The target is small ribosomal subunit protein uS9.

Target sequence: MIAVKKDKINGDALGTGRRKSSVARVRVRPGSGKITINGKSIEEYFVNDQHRYAITETLEAAGLTESVDLLIRVSGGGMTGQAGAVRMGLARALCSHDEALHDPMREGSFLTRDSRMKERKKPGLRGARRGVQFSKR

Starting nanobody, numbered sequentially along the chain and not by an antibody scheme: QVKLQESGGGLVQPGGSLRLSCASSVPVRRLFLMGWYRQAPGKQRELVAGIFGGGKTYYADSVKGRFTISRDDAKNTVFLQMNSLTTEDTAVYYCNAFIFDPYGYSQYWGQGTQVTVSS

Predicted complex (target, then binder):
Amino acid sequence: MIAVKKDKINGDALGTGRRKSSVARVRVRPGSGKITINGKSIEEYFVNDQHRYAITETLEAAGLTESVDLLIRVSGGGMTGQAGAVRMGLARALCSHDEALHDPMREGSFLTRDSRMKERKKPGLRGARRGVQFSKR
Amino acid sequence: QVKLQESGGGLVQPGGSLRLSCASSVPVRRLFLMGWYRQAPGKQRELVAGIFGGGKTYYADSVKGRFTISRDDAKNTVFLQMNSLTTEDTAVYYCNAFIFDPYGYSQYWGQGTQVTVSS
């Protein structure tokens, strides 16, 4: 029997994820689909659509997009590492009741760092941009 | 609260089939993960099969190809079709569901139904 990790006050599911030097603490609670990251909306925090997709894909696959809210604290590393850390923290929060959920979450690709590249339909070219910035002003 | 009611267990000969049902008091498409655990005598409880709210399925390696999980959203029911049963499948089977309900992230269990595979 595995002890369940739960926020005693609110009954939230809690998970911590890491990717490179990034660390994310993810709190999942009953809600309506609101995602807050370091006090900002997901669109404000992650301007790159691939980073946002890493999080929303997990919610869609789990069937939770409209039934939970996410409260996320993330720090360290760059935005790609942070998005990966958040994805991992979310998956771990969803496993928090029972370690037996770990294999289903892995098989459903919730625990992989780069699970979407194999099945993307959209041209996924994310090549490095070398020093050109046009809209900084 | 979510209530889960299992049915369909019983005694069957090796090679036989059984179909387990689990009726839910809430719509099954709103559950995060609904499925089946089993516990054989002297063994730890193990997750056998599950279906996520988004439709993806999971099967333990020991049952892949023999068991099929499905759901009927109109009846709020999840089914486990168990084919090619062996004595190693003898266990109490528990319906189980995870949901984010007003009380938080919760796990619910059915009462258990005995499956016995014996000559």
């Amino acid at each position: 029997m595995i002890a369940v990790k739960k926020d005693k006050i609110n009954g939230d599911a809690l998970g911590t994820g890491r990717r490179k030097s990034s660390v994310a603490r993810v709190r999942v609670r009953p809600g309506s689909g609101k995602i807050t990251i370091n006090g900002k909306s997901i669109e404000e925090y992650f301007v790159n659509d691939q980073h946002r997709y890493a999080i929303t894909e997990t919610l869609e696959a789990a069937g939770l997009t409209e039934s939970v809210d996410l409260l996320i604290r993330v720090s360290g590393g760059g935005m790609t590492g942070q998005a990966g850390a958040v994805r991992m923290g979310l998956a771990r929060a969803l496993c928090s009741h029972d370690e037996a959920l770990h294999d289903p979450m892995r098989e459903g690709s919730f625990l992989t760092r780069d699970s979407r590249m194999k099945e993307r339909k959209k041209p996924g070219l994310r090549g490095a941009r070398r020093g050109v910035q046009f809209s900084k002003r | 609260q979510v209530k889960l009611q299992e049915s369909g267990g019983g005694l069957v000969q090796p090679g036989g089939s059984l179909r387990l049902s689990c009726a839910s008091s809430v719509p099954v498409r709103r559950l995060f993960l609904m499925g089946w655990y089993r516990q054989a005598p002297g063994k730890q409880r193990e997750l056998v099969a599950g279906i996520f709210g988004g439709g993806k399925t999971y099967y333990a390696d020991s049952v892949k190809g023999r068991f099929t999980i499905s759901r009927d959203d109109a009846k709020n029911t999840v089914f486990l079709q168990m084919n090619s049963l062996t004595t190693e499948d003898t266990a109490v089977y528990y319906c189980n569901a995870f949901i984010f309900d007003p009380y938080g992230y919760s796990q619910y269990w059915g009462q258990g139904t005995q499956v016995t595979v014996s000559s």

Every structure and binding outcome here is computed, and none is measured.

The first variant makes three changes to the nanobody: F32→Y, G54→N and Y58→I. In CDR1, F32 packs against target A62, L64, L94 and M105. In CDR2, G54 grazes target E60 through G63, and Y58 rests on target D103, P104 and E107. Predicted affinity is far lower, so the start remains the working design. No reliable pose emerges, but a hydroxyl in the greasy site around F32 and the loss of the ring at 58 are both plausible costs.

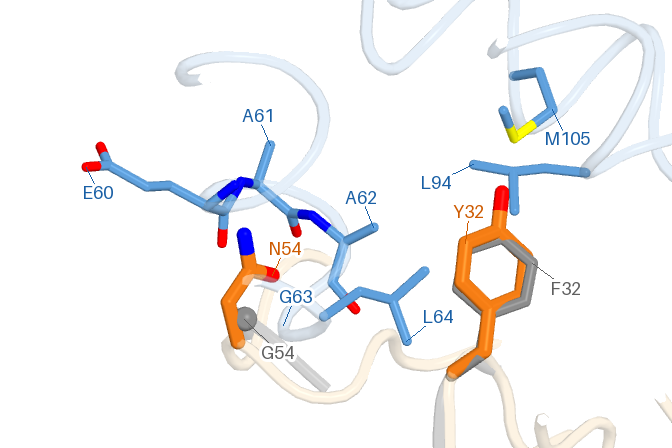
F32→Y and G54→N laid onto the earlier pose near target A62, L64, L94 and M105, with old side chains gray, new ones orange and target residues blue. Dashes in these pictures mark polar contacts in a single prediction; some don't hold up in repeat predictions, and the text doesn't count them.

Next come Y58→W and F100→M. Y58 lies against target D103, P104 and E107, while F100, in CDR3, sits among target A13, V28, R29, P30, L64, V68 and L94. This variant is predicted to bind worse. Its placement is uncertain. Both new side chains are hydrophobic, so shape may matter here as well as greasiness.

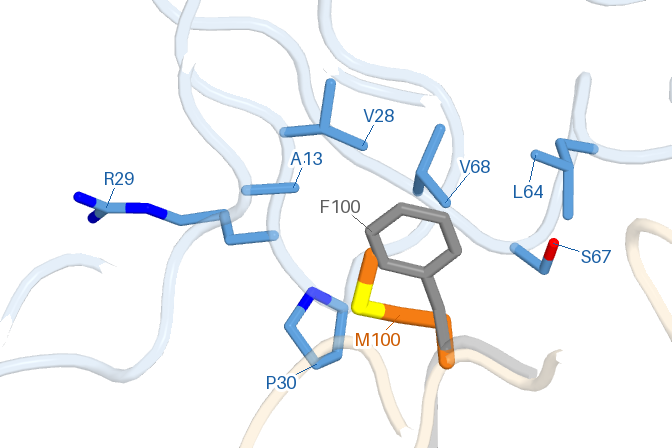
F100→M with target A13, V28, P30, L64 and V68.

G54→S is paired with Y105→L. G54 only brushes the target. Y105, in CDR3, packs on target A13, L94 and H97 and makes hydrogen bonds involving target G11, L94 and H97. Computed binding goes down sharply. With no dependable pose, the loss could come from removing the tyrosine, restricting the glycine's backbone, or both.

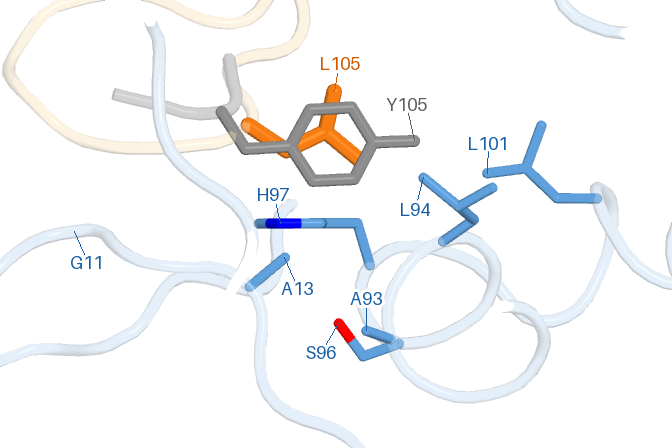
Y105→L with target G11, A13, L94 and H97.

Another variant combines F98→H, Y103→P and Y105→L, all in CDR3. F98 packs on target H97 and L101, Y103 grazes target G11, and Y105 has the contacts just described. It ranks higher and becomes the working design, carrying all three changes forward.

Binder H98 keeps the old packing, adds target D98 and hydrogen-bonds to target H97, so a polar ring seems to suit this partly polar patch. P103 touches the target only lightly. L105 still packs on target H97, and its backbone now bonds to that of target I9. Elsewhere, binder P102 gains target P30 and binder W109 gains target K5, while F100 loses target A13. No single change can take the credit, though leucine at 105 is evidently acceptable in this company.

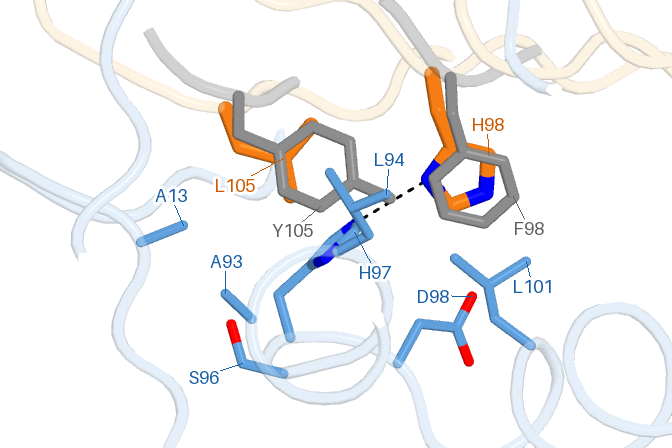
Y105→L and F98→H with target L94, H97, D98 and L101.

F32→T, Y58→Q and Y59→H follow. F32 occupies the site formed by target A62, L64, L94 and M105, Y58 covers target D103, P104 and E107, and Y59 barely reaches target E107. The set is predicted to weaken binding greatly. The complex is not confidently modelled, but trading two well-packed rings for smaller polar groups probably gives up much nonpolar contact.

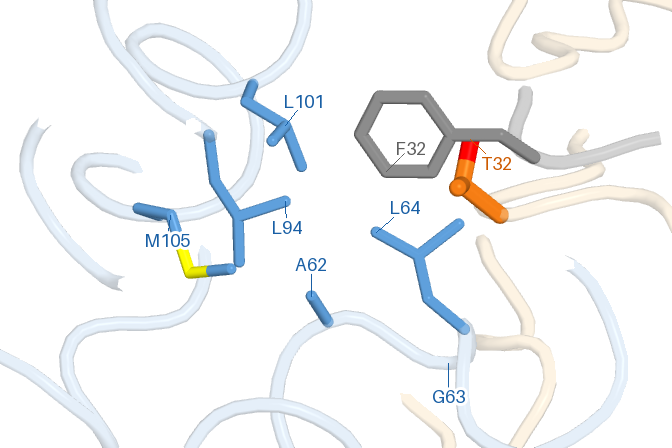
F32→T with target A62, L64, L94 and M105.

In CDR2, G55→F comes with K56→M. G55 skims target A61, and K56 packs on that residue while hydrogen-bonding to the backbone of target G108. Predicted affinity is much lower, with no trustworthy pose. Methionine cannot make the lysine's hydrogen bond, and a phenyl ring may not fit where glycine was.

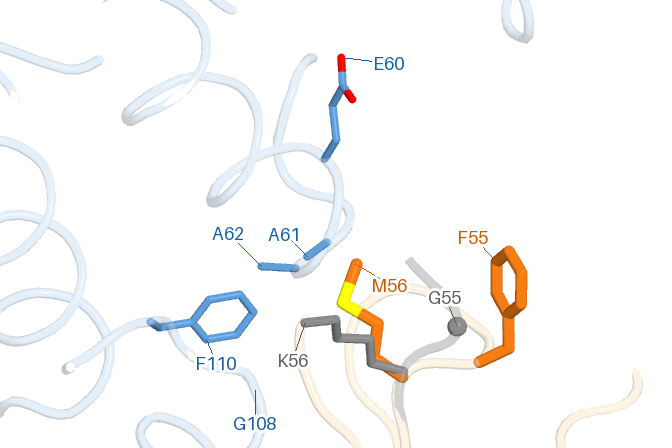
K56→M and G55→F laid onto the earlier pose, near target A61, G108 and F110.

Two CDR1 changes are R29→F and F32→H. Binder R29 has only a glancing contact with target G63, whereas F32 lies against target A62, L64, L94 and M105. The variant ranks far lower and finds no settled pose. Histidine keeps a ring at 32, but its polar nitrogens may be poorly matched to these nonpolar neighbours.

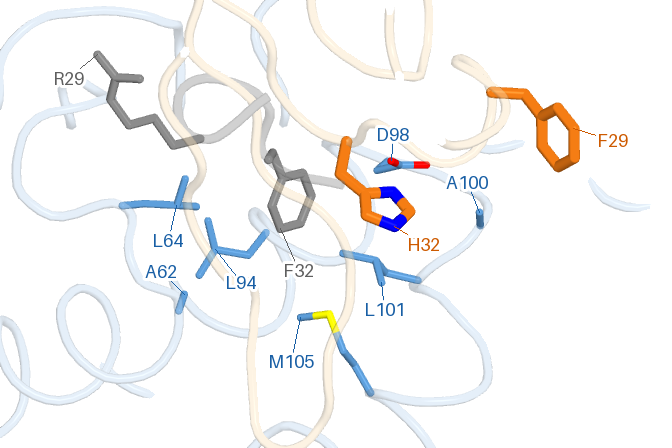
F32→H and R29→F with target A62, L64, L94 and M105.

The next variant carries Y59→R, D101→I and P103→N. Y59 is at the fringe of target E107, binder D101 forms a salt bridge with target K6, and P103 lightly touches target K8, N10, G11 and P30. It is predicted to bind much worse. The docking is unresolved. Isoleucine cannot keep the salt bridge, and losing the proline may loosen CDR3.

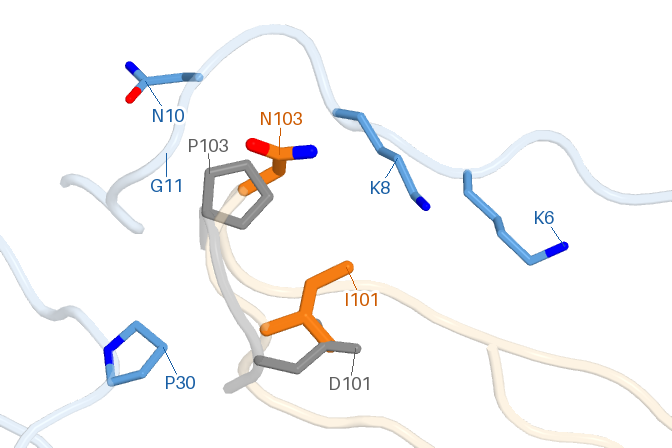
P103→N and D101→I with target K6, K8, N10, G11 and P30.

G53→Q is tried with F100→I and P102→D. G53 sits loosely by target A62 and G63, F100 packs on target V28, P30, L64, V68 and L94, and P102 leans on target P30. Computed binding drops steeply, and no convincing pose results. Isoleucine may fill the hollow less well than a flat ring, and aspartate puts a charge beside a nonpolar proline.

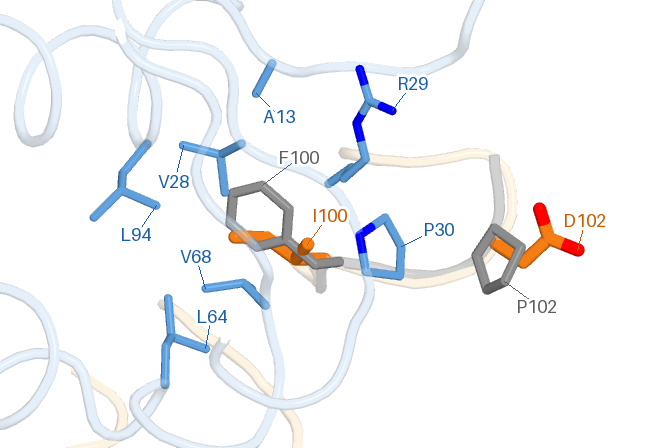
F100→I and P102→D with target V28, P30, L64, V68 and L94.

F100→H and S106→G both fall in CDR3. F100 is in its hydrophobic hollow around target V28, L64 and V68, and S106 packs on target K6. The pair ranks lower. The nanobody takes a different pose, in which H100 hydrogen-bonds to target D98 and packs on target A100, and G106 has no lasting contact. The more polar ring may be unable to hold the original site, although the glycine could contribute too.

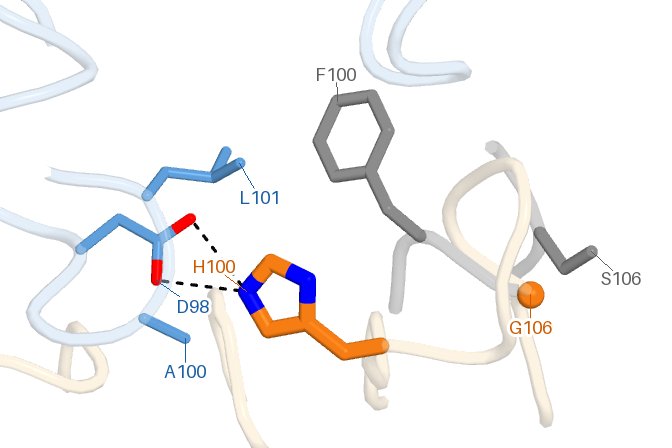
F100→H and S106→G, with the old binder laid onto the new pose, beside target D98, A100 and L101.

Then come R29→D, F32→G and F100→A. Binder R29 grazes target G63, while F32 and F100 pack into neighbouring sites that share target L64 and L94. Predicted affinity is far lower. No pose is well supported, which is consistent with stripping both rings from the nonpolar centre of the interface.

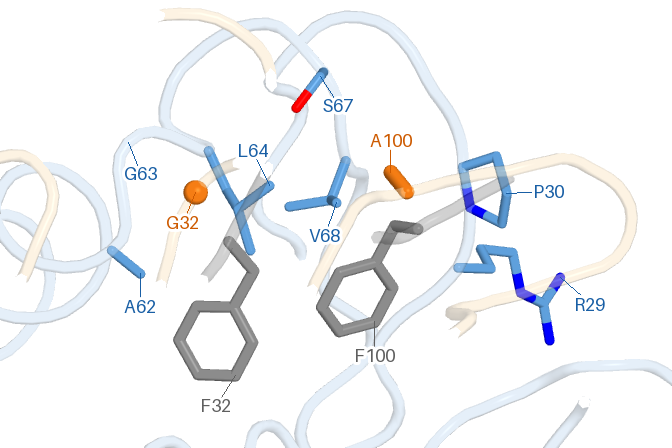
F100→A and F32→G with target P30, A62, L64 and V68.

F32→L is combined with P102→L. F32 contacts target A62, L64, L94 and M105, and P102 contacts target P30. This is predicted to weaken binding. The pose shifts, and while L102 keeps target P30, L32 reaches only target A62. Binder L33 gains target P104, F100 swaps target P30 for A13, and the backbone bonds from binder L105 and Q107 to target I9 and D7 disappear. Leucine appears too short to replace the ring at 32, and the missing proline may unsettle CDR3.

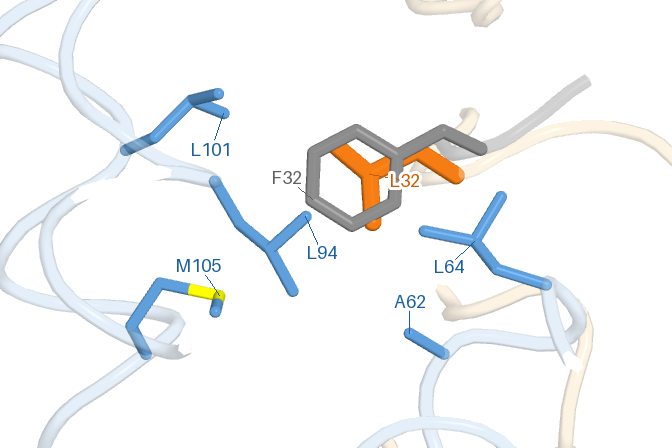
F32→L with target A62, L64, L94 and M105.

The following variant has G53→S, K56→R and P103→F. G53 brushes target A62 and G63, K56 touches target A61 and bonds to the backbone of target G108, and P103 skims target K8, N10, G11 and P30. It ranks much lower, without a credible pose. Arginine keeps the positive charge, so bulk or altered loop shape may be responsible, but the contacts cannot say.

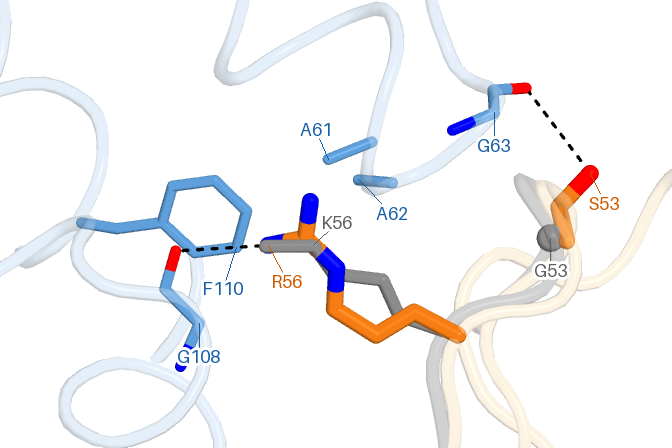
K56→R and G53→S with target A61, A62, G63 and G108.

F52→L accompanies F100→D. F52, in CDR2, packs on target A62, P104, M105 and F110, and F100 on target V28, P30, L64, V68 and L94. Computed binding goes far down, and the nanobody cannot be placed with confidence. Burying a carboxylate among nonpolar side chains would be costly, so the result says little about leucine at 52.

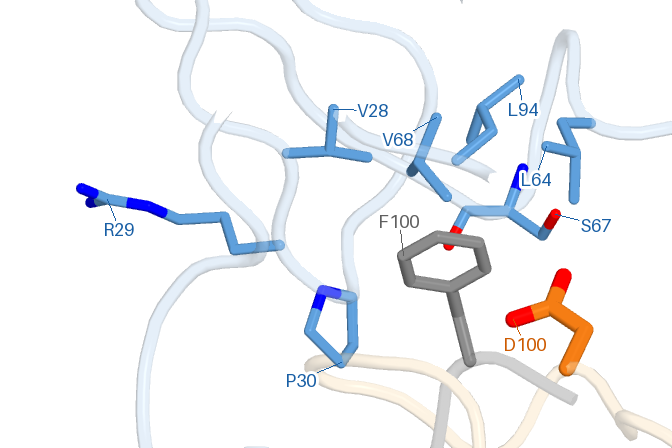
F100→D laid onto the earlier pose, among target V28, P30, L64, V68 and L94.

L33→R, F52→N and Y58→L are made together. L33 just reaches target L101, while F52 and Y58 both lie against the target helix bearing P104. The variant is predicted to bind far worse. Its pose is undetermined, but it probably suffers from losing both rings on that helix, and perhaps from a new charge near target L101.

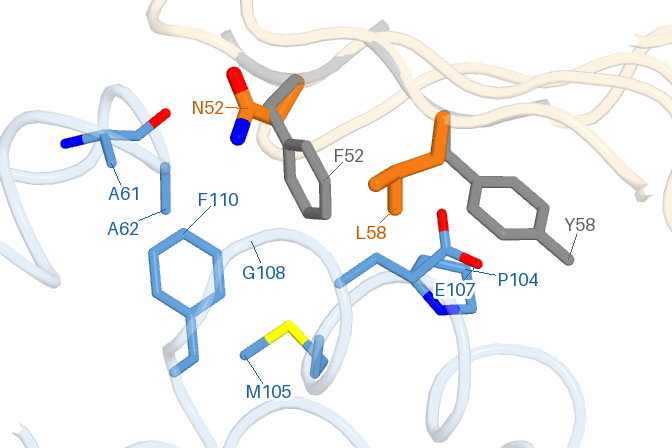
F52→N and Y58→L laid onto the earlier pose, near target P104, M105, E107 and F110.

G53→A and G54→R alter adjacent CDR2 glycines. G53 lightly touches target A62 and G63, and in the working design G54 makes a backbone-to-backbone hydrogen bond with target A61. Predicted affinity falls a long way, and no firm pose is found. The loop may need glycine's small size and backbone freedom to approach the target so closely.

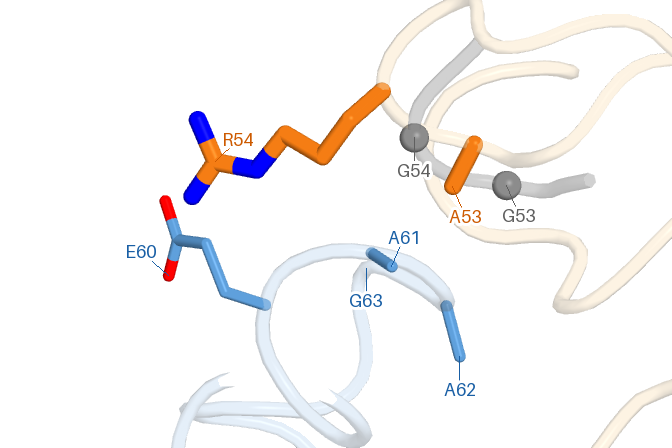
G54→R and G53→A with target E60, A61, A62 and G63.

L31→V in CDR1 is paired with S106→N in CDR3. L31 grazes target A62, and S106 packs on target K6. Computed binding goes up, and the working design takes on both changes.

V31 still only grazes target A62, and N106 has no persistent contact, so the new side chains do not themselves explain the gain. Binder L33 picks up target P104, K56 packs on target G108, and F100 again exchanges target P30 for A13. Binder Y37 loses its hydrogen bond to target D98, and F52 loses target A62. A subtle reseating of the loops may be what helps.

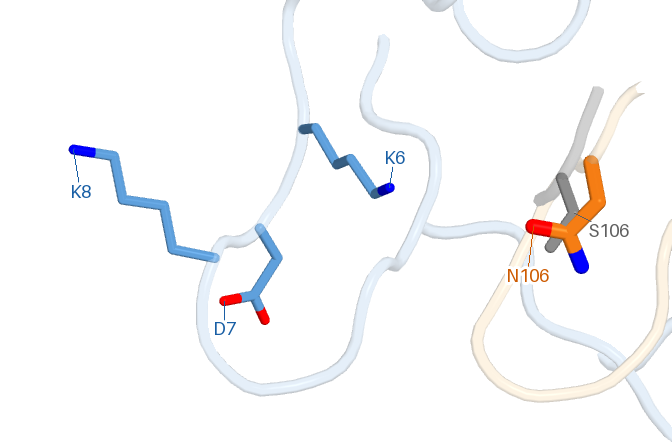
S106→N with target K6, D7 and K8.

F32→V is made with G55→R. F32 packs on target A62, L64, L94 and M105, and G55 barely meets target A61. The variant ranks far lower and yields no reliable pose. Valine is probably too small to span the site, and arginine may crowd the CDR2 turn.

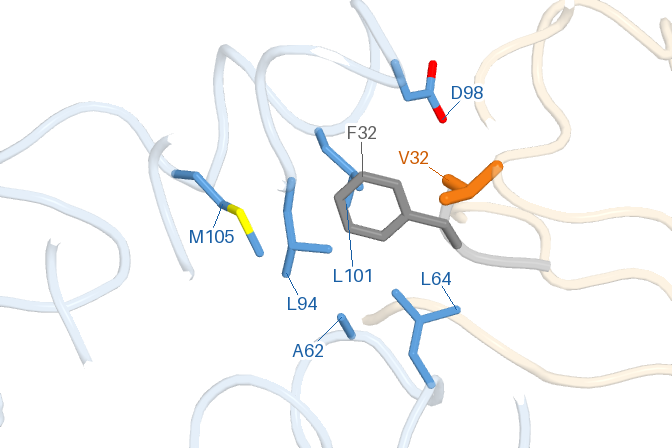
F32→V with target A62, L64, L94 and M105.

The best design overall carries L31→V, F98→H, Y103→P, Y105→L and S106→N. It is predicted to bind far better than the start, with a moderately confident interface.

Final sequence: QVKLQESGGGLVQPGGSLRLSCASSVPVRRVFLMGWYRQAPGKQRELVAGIFGGGKTYYADSVKGRFTISRDDAKNTVFLQMNSLTTEDTAVYYCNAHIFDPPGLNQYWGQGTQVTVSS

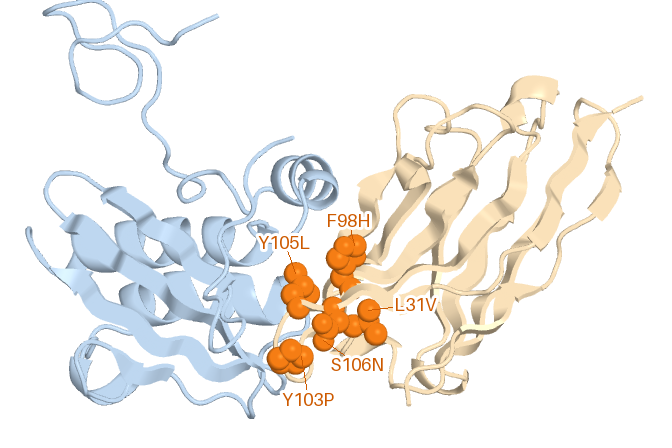
The final complex, with the target pale blue, the binder pale orange and side chains that differ from the start as orange spheres.

For this target, the predictions favor aromatic rings on a broad nonpolar surface. Binder F32 covers target A62, L64, L94 and M105, and F100 covers target A13, V28, L64, V68 and L94. Binder F52 packs on target P104, M105 and F110, and Y58 on target D103, P104 and E107, with binder L33 and L47 also meeting target P104. Every variant that replaces one of these four rings ranks lower, although each carries other changes as well.

Around that core, the modelled interface suits polar groups with partners. Binder H98 and Q107 hydrogen-bond to target D98, K56 bonds to the backbone of target G108, and framework K64 forms a salt bridge with target E107, though binder D61 puts a like charge nearby. Compact nonpolar residues serve at the CDR3 edge, with binder P102 on target P30 and L105 on target H97. Glycines are favored at 53 to 55, where the G54 backbone bonds to target A61.

The predictions argue against shrinking the core rings, putting polar or charged groups at 32 or 100, and adding side chains to the CDR2 glycines. The predicted gains come from combined changes in CDR3 and at position 31 that leave those features intact.